# Antibody Fv variants against an EthD domain-containing protein

The site on this EthD domain-containing protein posed a mixed chemical problem: its helices and adjoining loops placed aliphatic and aromatic side chains among charged and polar ones. A binder had to cover nonpolar surface while accommodating groups that are costly to strip of water. All structures and outcomes were computational predictions, and none was measured in the laboratory.

Target sequence: MIKVSILYPYRENGHFDVDYYCVTHMPLAAKLFGPSLKGWSVDVGINAGPPGTPPPYVAAGHFLFDSTDDFYKVSKSASEQLMADIPNYTDAGNGTTLISEIRISV

Starting Fv: VH: QVQLVQSGAEVKKPGSSVKVSCKASGGTSSHSVISWVRQAPGQGLEYLGYIDPEYDLTNYNEKFKGRVTITADKSTSTAYMELSSLRSEDTAVYYCARTENPTPGPSSPFSVWGQGTMVTVSS VL: DVVMTQSPLSLPVTLGQPASISCRSSQSLLEAYGKSGLNWFQQRPGQSPRRLIYKGSIRASGVPDRFSGSGSGTDFTLKISRVEAEDVGVYYCMQTYQLPYTFGQGTKLEIK

Folding the sequences together gives this model.
């Protein structure tokens, strides 16, 4: 099982609309990815390691797929609409994408 | 300013269904979400779910276990909430509320409310 | 579900005096950039709810400046600096942090 993470950097004077991301953007992504998508989640950055310090990422979206092939089958057709929606919740532009294999989950 | 106008009061028998409408009027160029909330007589507010008509997205409060269905007709700027298998405890005023999602700019949650629709479930 | 707890549930106030309503959430509502997914509504007798405050502290357009919201994370306060006769009604907090959205029980404000 793999995880696709979209990480949005924390930016001084930045904007990120968590409500829109959770209510609209991520559900749109889930709809566009269809049954290949096994789960998704949203994280909101609290702080870096030390309490009270700015988090390195203001928010993150995560998607679970059985394989990278399953993700690539649906991501190309979905990406145009998902990228066009980014300005509706952030001024950060595209996030940083990390595609990782889940080796252990307890 | 956007206004939300709801359909009129209804009296229903247990086991039947009700469908409440919520029409948006006024200039709206921004993306929006329509949510539904209810209030039993003398009680507080309870969230039912939402629709995003632009992307055809819905989400429902699991408490209603598939009894609620929310739809929209973009051509008439109208959202609908249908509650099936009605029980006496479903007697309430049903409200629609609009969240505005301007581009650019922050969301404005539950900024406009409809006038409410009384639904009475009695035998 | 996030549980929202209001206090007091009944608030008799003398005209012209301040009023304060507390709302506590069962988990943090802290959002990006220091905002909180916490909103305040007023429901006058026989009317639909009206938004007063959103994102924890932002006053809605057309709401008098005697209304203010404060707090962050789990503890929030709505303050009315000088209660007027038109402020009679029930006040609700609502979290828009996590679906399903949930409301506090309401606080009934009455004039003594």
């Amino acid at each position: 099982m793999i995880k696709v993470s979209i990480l949005y950097p924390y930016r001084e004077n930045g904007h990120f609309d968590v409500d829109y991301y959770c209510v609209t953007h991520m559900p749109l992504a889930a709809k566009l990815f269809g049954p290949s998508l096994k789960g998704w989640s949203v994280d909101v950055g609290i702080n870096a390691g030390p309490p009270g310090t700015p988090p390195p990422y203001v928010a993150a979206g995560h998607f679970l797929f059985d394989s990278t092939d399953d993700f690539y089958k649906v991501s190309k057709s979905a990406s145009e609409q998902l990228m066009a929606d980014i300005p509706n919740y952030t001024d950060a532009g595209n996030g940083t994408t990390l595609i990782s294999e889940i080796r252990i989950s307890v | 300013q956007v206004q939300l106008v709801q359909s009129g009061a209804e009296v229903k028998k247990p086991g039947s269904s009700v469908k409440v409408s919520c029409k948006a009027s006024g200039g709206t160029s921004s993306h929006s979400v329509i949510s539904w909330v209810r209030q039993a007589p003398g009680q507080g507010l309870e969230y039912l779910g939402y629709i995003d008509p632009e992307y055809d997205l819905t989400n429902y409060n699991e408490k209603f276990k598939g009894r609620v269905t929310i739809t929209a007709d973009k051509s008439t700027s109208t959202a609908y909430m249908e509650l099936s298998s009605l029980r006496s405890e479903d007697t309430a005023v049903y409200y629609c509320a609009r969240t505005e999602n301007p581009t650019p700019g922050p969301s404005s949650p539950f900024s406009v409310w409809g006038q409410g629709t009384m639904v009475t479930v009695s035998s | 579900d996030v549980v929202m707890t209001q206090s007091p549930l009944s608030l008799p106030v003398t005209l012209g005096q301040p009023a304060s309503i507390s709302c506590r959430s069962s988990q943090s509502l802290l959002e990006a950039y220091g905002k909180s997914g916490l909103n305040w509504f007023q429901q006058r007798p026989g009317q639909s709810p009206r938004r007063l405050i959103y994102k924890g502290s932002i006053r809605a357009s057309g709401v008098p400046d005697r209304f203010s919201g404060s707090g962050s994370g789990t503890d929030f306060t709505l303050k009315i600096s000088r209660v007027e006769a038109e402020d009679v009604g029930v006040y609700y907090c609502m979290q828009t942090y996590q679906l399903p959205y949930t409301f506090g029980q309401g606080t009934k404000l009455e004039i003594k």

Binder residues are labelled heavy or light and numbered sequentially along each chain, not by an antibody scheme; unlabelled residues belong to the target. Each variant was made from and compared with the current lead, initially the starting Fv.

## 1. Light Y33N

Light Y33, in CDR-L1, lay against target Y10, G14, H15, F16 and V58 and hydrogen-bonded to the R11 backbone. With light Y33N, predicted binding came out far weaker than for the current lead. No reliable pose emerged, but asparagine was probably too small to replace the ring across this patch.

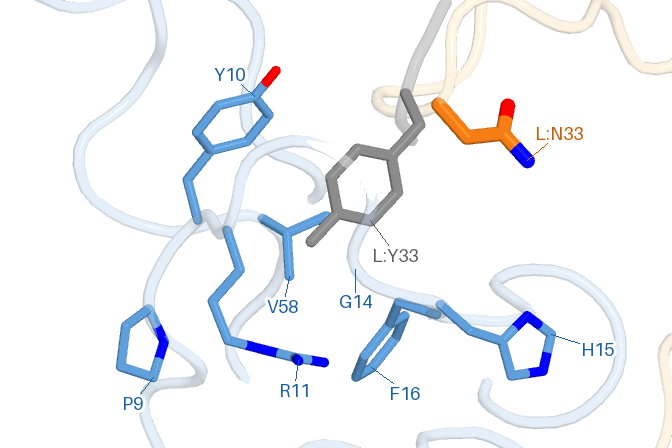
Light Y33N near target Y10, R11, F16 and V58, with the old side chain gray, the new one orange and target residues blue. These views use one predicted model apiece and draw its polar contacts as dashes; the description keeps to bonds found in a majority of the models.

## 2. Heavy S107Y

Heavy S107, in CDR-H3, hydrogen-bonded to target D17 through both backbone and side chain. Following heavy S107Y, the complex was predicted to be much less stable. The Fv could not be placed with confidence; a bulky ring may not have fitted where serine did.

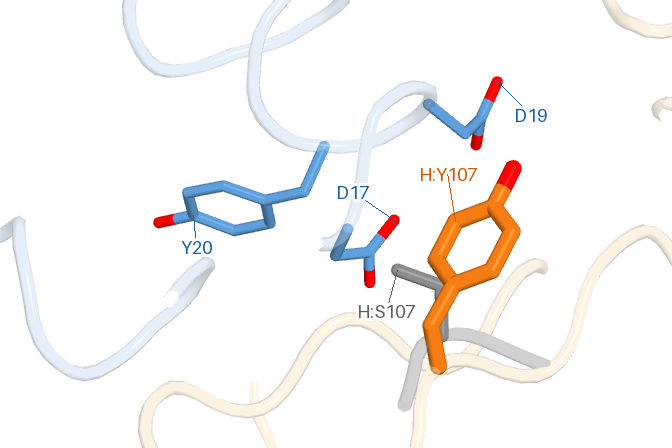
Heavy S107Y, overlaid on the earlier pose, with target D17, D19 and Y20.

## 3. Heavy S107D

The same serine, partner to target D17, was changed to aspartate. Due to heavy S107D, the modelled interaction was severely undermined. The binding geometry was again uncertain, although repulsion from D17 and D19 was a plausible cause.

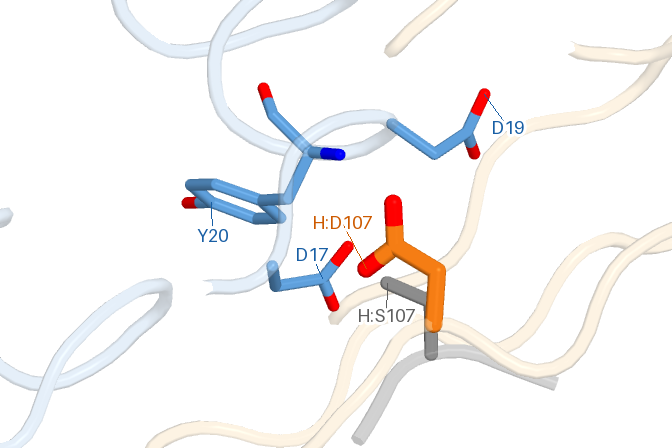
Heavy S107D, overlaid on the earlier pose, with target D17, D19 and Y20.

## 4. Heavy T103K

Heavy T103, in CDR-H3, touched target P87 and N88 and hydrogen-bonded to the latter. With heavy T103K, predicted binding came out stronger, and this variant became the current lead. Lysine kept only the packing against N88, so direct contacts did not explain the gain. Its positive charge may have suited a site bearing several acidic residues.

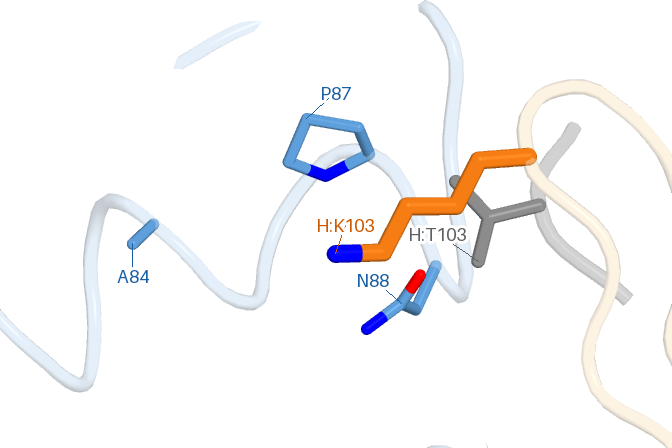
Heavy T103K beside target A84, P87 and N88.

## 5. Heavy Y55R

Heavy Y55, in CDR-H2, rested on target T24, L28 and D85, hydrogen-bonding to D85 and, through its backbone, to K31. Following heavy Y55R, the modelled complex was less stable. Arginine preserved the T24, L28 and K31 contacts, formed a salt bridge with D85 and hydrogen-bonded to Y20, while heavy H31 lost its own bond to Y20. The new polar contacts apparently did not make up for a rigid aromatic ring.

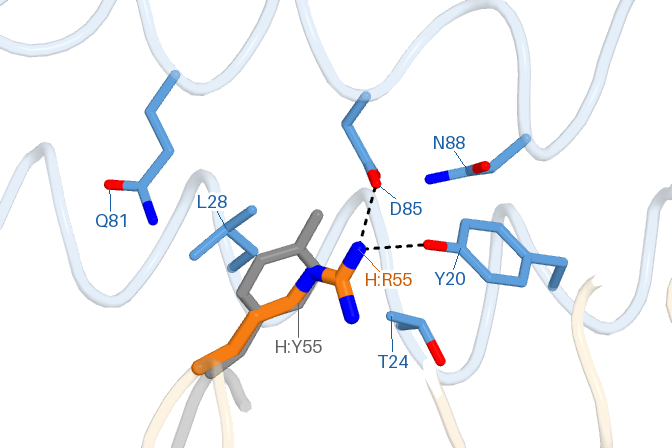
Heavy Y55R among target Y20, T24, L28 and D85.

## 6. Heavy L57G

Heavy L57, in CDR-H2, nestled against target T24, P27, L28 and K31. Due to heavy L57G, the computed interaction was greatly weakened, and no dependable pose was obtained. Glycine presumably left this largely nonpolar helical surface uncovered and may also have loosened the loop.

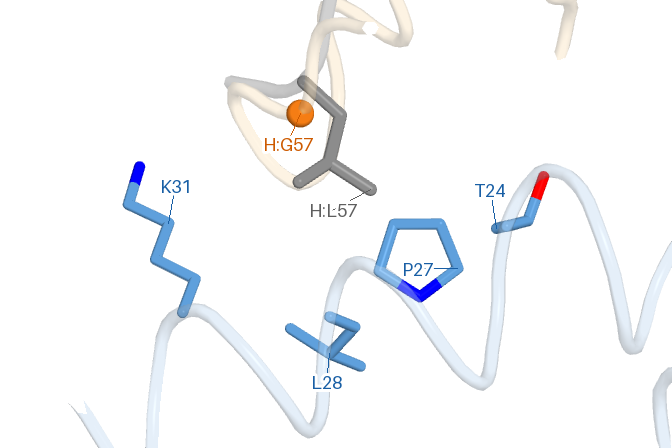
Heavy L57G facing target T24, P27, L28 and K31.

## 7. Heavy D52L

Heavy D52, in CDR-H2, had hydrogen-bonded to target T24 in the starting Fv but only grazed it in the current lead. With heavy D52L, binding was predicted to be weaker. Leucine packed against T24, and the bond from heavy H31 to Y20 disappeared. The larger side chain may have crowded this spot and shifted its neighbours.

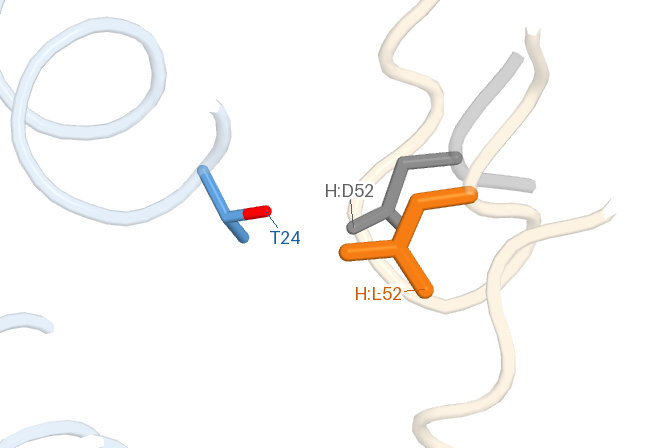
Heavy D52L next to target T24.

## 8. Heavy Y55L

Leucine replaced the heavy-chain tyrosine that spanned target T24, L28 and D85. Following heavy Y55L, the predicted complex was far less stable. There was no trustworthy pose to inspect, but the result suggested that hydrophobicity alone was insufficient, since leucine lacks both the reach and the polar tip of tyrosine.

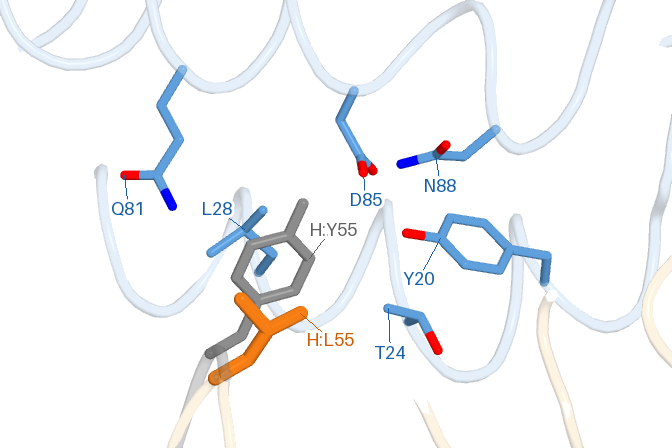
Heavy Y55L with target T24, L28 and D85.

## 9. Heavy K103L

Heavy K103, which lay against target N88, was changed to leucine. Due to heavy K103L, the modelled interaction was strongly undermined. Leucine still touched N88, but light E31 lost contact with V18, light L99 with V23, and light K55 lost its salt bridge to D17. Removing the charge may have altered how the whole Fv sat on the target.

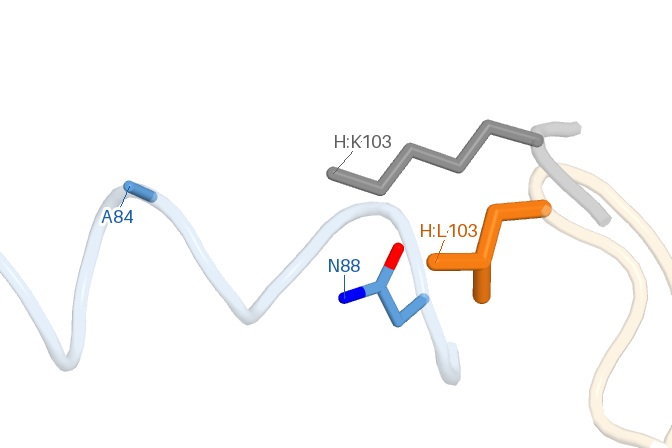
Heavy K103L beside target A84 and N88.

## 10. Heavy Y55N

Heavy Y55, with its ring on target T24 and L28 and its hydroxyl bonded to D85, was exchanged for asparagine. With heavy Y55N, computed binding came out much weaker. Asparagine made only glancing contact with T24, L28 and K31; the heavy H31 bond to Y20 and the light L99 contact with V23 were also lost. A polar group on so short a side chain seemed unable to span the gap.

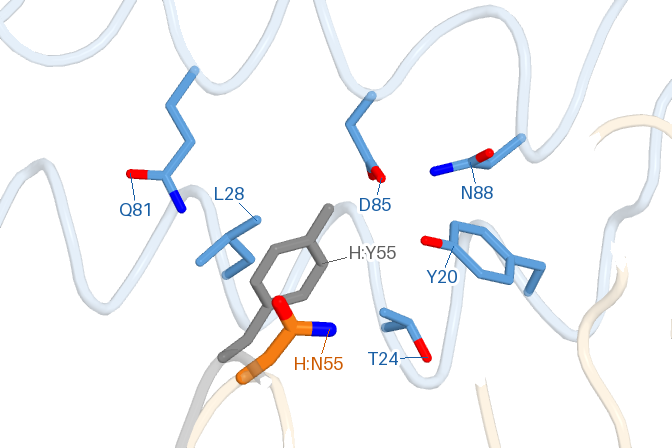
Heavy Y55N with target Y20, T24, L28 and D85.

## 11. Light T96R

Light T96, in CDR-L3, scarcely reached target D19. Following light T96R, the complex was predicted to be about equally stable, and the mutation was not kept. Arginine packed against D19 and formed a salt bridge with it, while light L99 lost contact with V23. That loss, or the cost of desolvating the charges, may have cancelled the benefit.

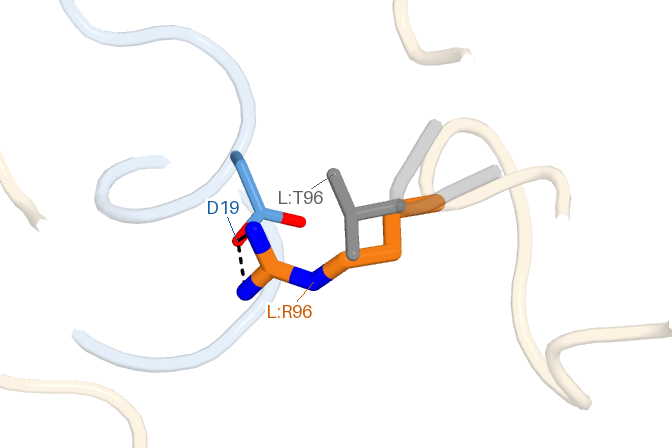
Light T96R next to target D19.

## 12. Heavy N101F

Heavy N101, in CDR-H3, contacted only target Y20. Due to heavy N101F, the predicted interaction was reinforced, and the mutation joined heavy T103K in the current lead. Phenylalanine covered D19, Y20 and V23, and hydrogen bonds appeared from heavy D52 to T24, heavy K103 to N88 and heavy S107 to D19. Heavy H31 lost its bond to Y20, and heavy Y55 disengaged from D85. Broader packing on the helix, together with the new bonds, probably outweighed these losses.

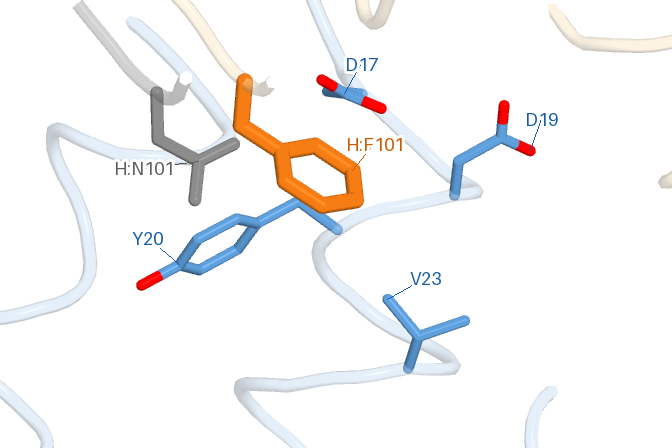
Heavy N101F facing target D17, D19, Y20 and V23.

## 13. Heavy K103R

Heavy K103 now both touched and hydrogen-bonded to target N88. With heavy K103R, predicted binding came out about equal to that of the current lead, so lysine was retained. Arginine made the same contacts. Taken with the threonine and leucine results, this suggested a preference for a long, positively charged side chain.

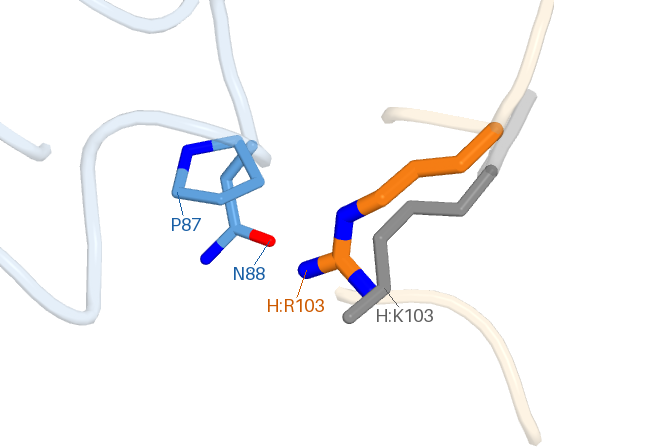
Heavy K103R beside target P87 and N88.

## 14. Heavy D52A

In the current lead, heavy D52 hydrogen-bonded to target T24. Following heavy D52A, the modelled complex was more stable, and the mutation was carried forward. Alanine merely brushed T24, but heavy H31, in CDR-H1, regained its bond to Y20 and added packing and a hydrogen bond to N88. Light Y33 lost contact with H15. A small neutral residue may have allowed a closer fit while avoiding the cost of burying a carboxylate.

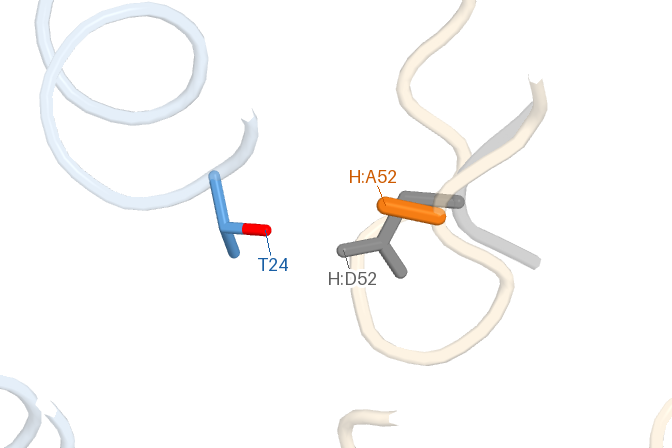
Heavy D52A next to target T24.

## 15. Heavy A52L

Heavy A52, in marginal contact with target T24, was enlarged to leucine. Due to heavy A52L, the computed interaction was sharply undermined. Leucine pressed against T24, heavy D56 gained a salt bridge to K31 and light Y33 recovered H15, but heavy H31 lost its hold on N88. As in variant 7, bulk here appeared to disturb heavy H31.

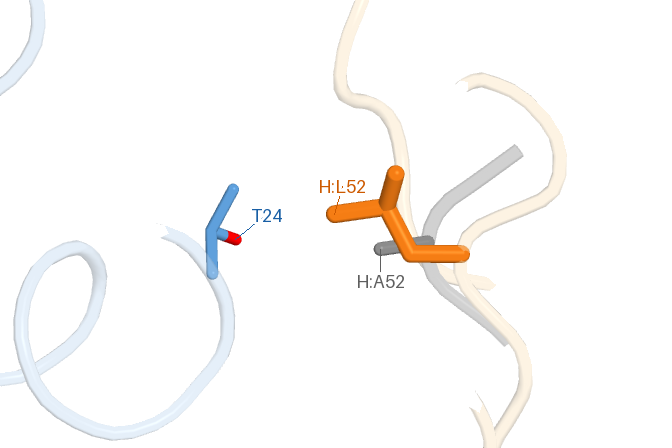
Heavy A52L next to target T24.

## 16. Heavy Y55V

In the current lead, heavy Y55 again packed against and hydrogen-bonded to target D85, alongside its T24, L28 and K31 contacts. With heavy Y55V, predicted binding came out far weaker. Valine kept the T24, L28 and K31 contacts but not those with D85, and heavy H31 lost its bond to Y20. Length combined with a polar tip probably mattered, since arginine had been the least damaging replacement.

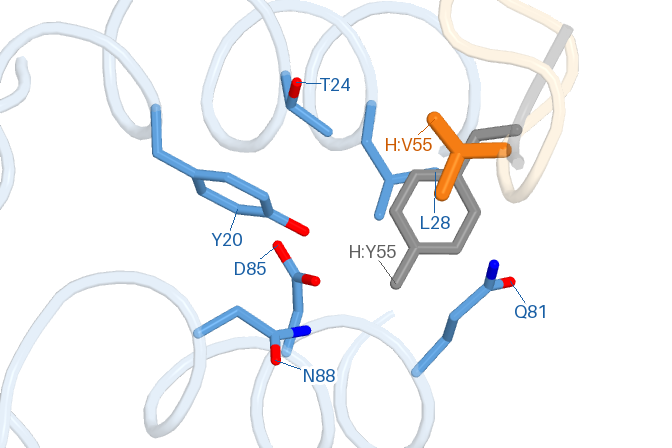
Heavy Y55V among target Y20, T24, L28 and D85.

## What the predictions favored

The best design was heavy D52A + heavy N101F + heavy T103K. Its interface was confidently modelled, and its predicted binding was far stronger than that of the starting Fv.

Final Fv: VH: QVQLVQSGAEVKKPGSSVKVSCKASGGTSSHSVISWVRQAPGQGLEYLGYIAPEYDLTNYNEKFKGRVTITADKSTSTAYMELSSLRSEDTAVYYCARTEFPKPGPSSPFSVWGQGTMVTVSS VL: DVVMTQSPLSLPVTLGQPASISCRSSQSLLEAYGKSGLNWFQQRPGQSPRRLIYKGSIRASGVPDRFSGSGSGTDFTLKISRVEAEDVGVYYCMQTYQLPYTFGQGTKLEIK

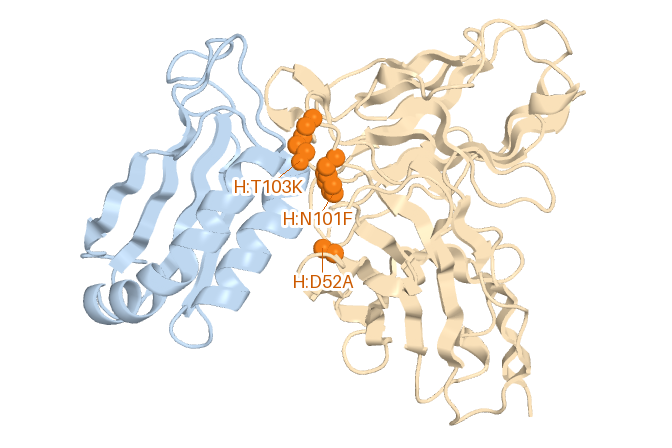
The whole final complex, with the target pale blue, the binder pale orange and side chains that differ from the start as orange spheres.

The predictions favored large side chains on the target's nonpolar patches: tyrosine at light 33 against Y10, G14 and V58, leucine at heavy 57 over P27 and L28, and phenylalanine at heavy 101 across D19, Y20 and V23. Heavy 55 was best as tyrosine, whose ring covered T24 and L28 while its hydroxyl could reach D85. Near N88, heavy 103 did best as lysine or arginine. Small residues were preferred elsewhere, with alanine at heavy 52 opposite T24 and serine at heavy 107 beside D17 and D19.

The predictions argued against shortening light Y33, heavy Y55 or heavy L57, placing leucine at heavy 52 or heavy 103, and bringing bulk or negative charge to heavy 107. An added salt bridge was no assurance of stronger predicted binding, so a new contact was best weighed against what it displaced elsewhere in the interface.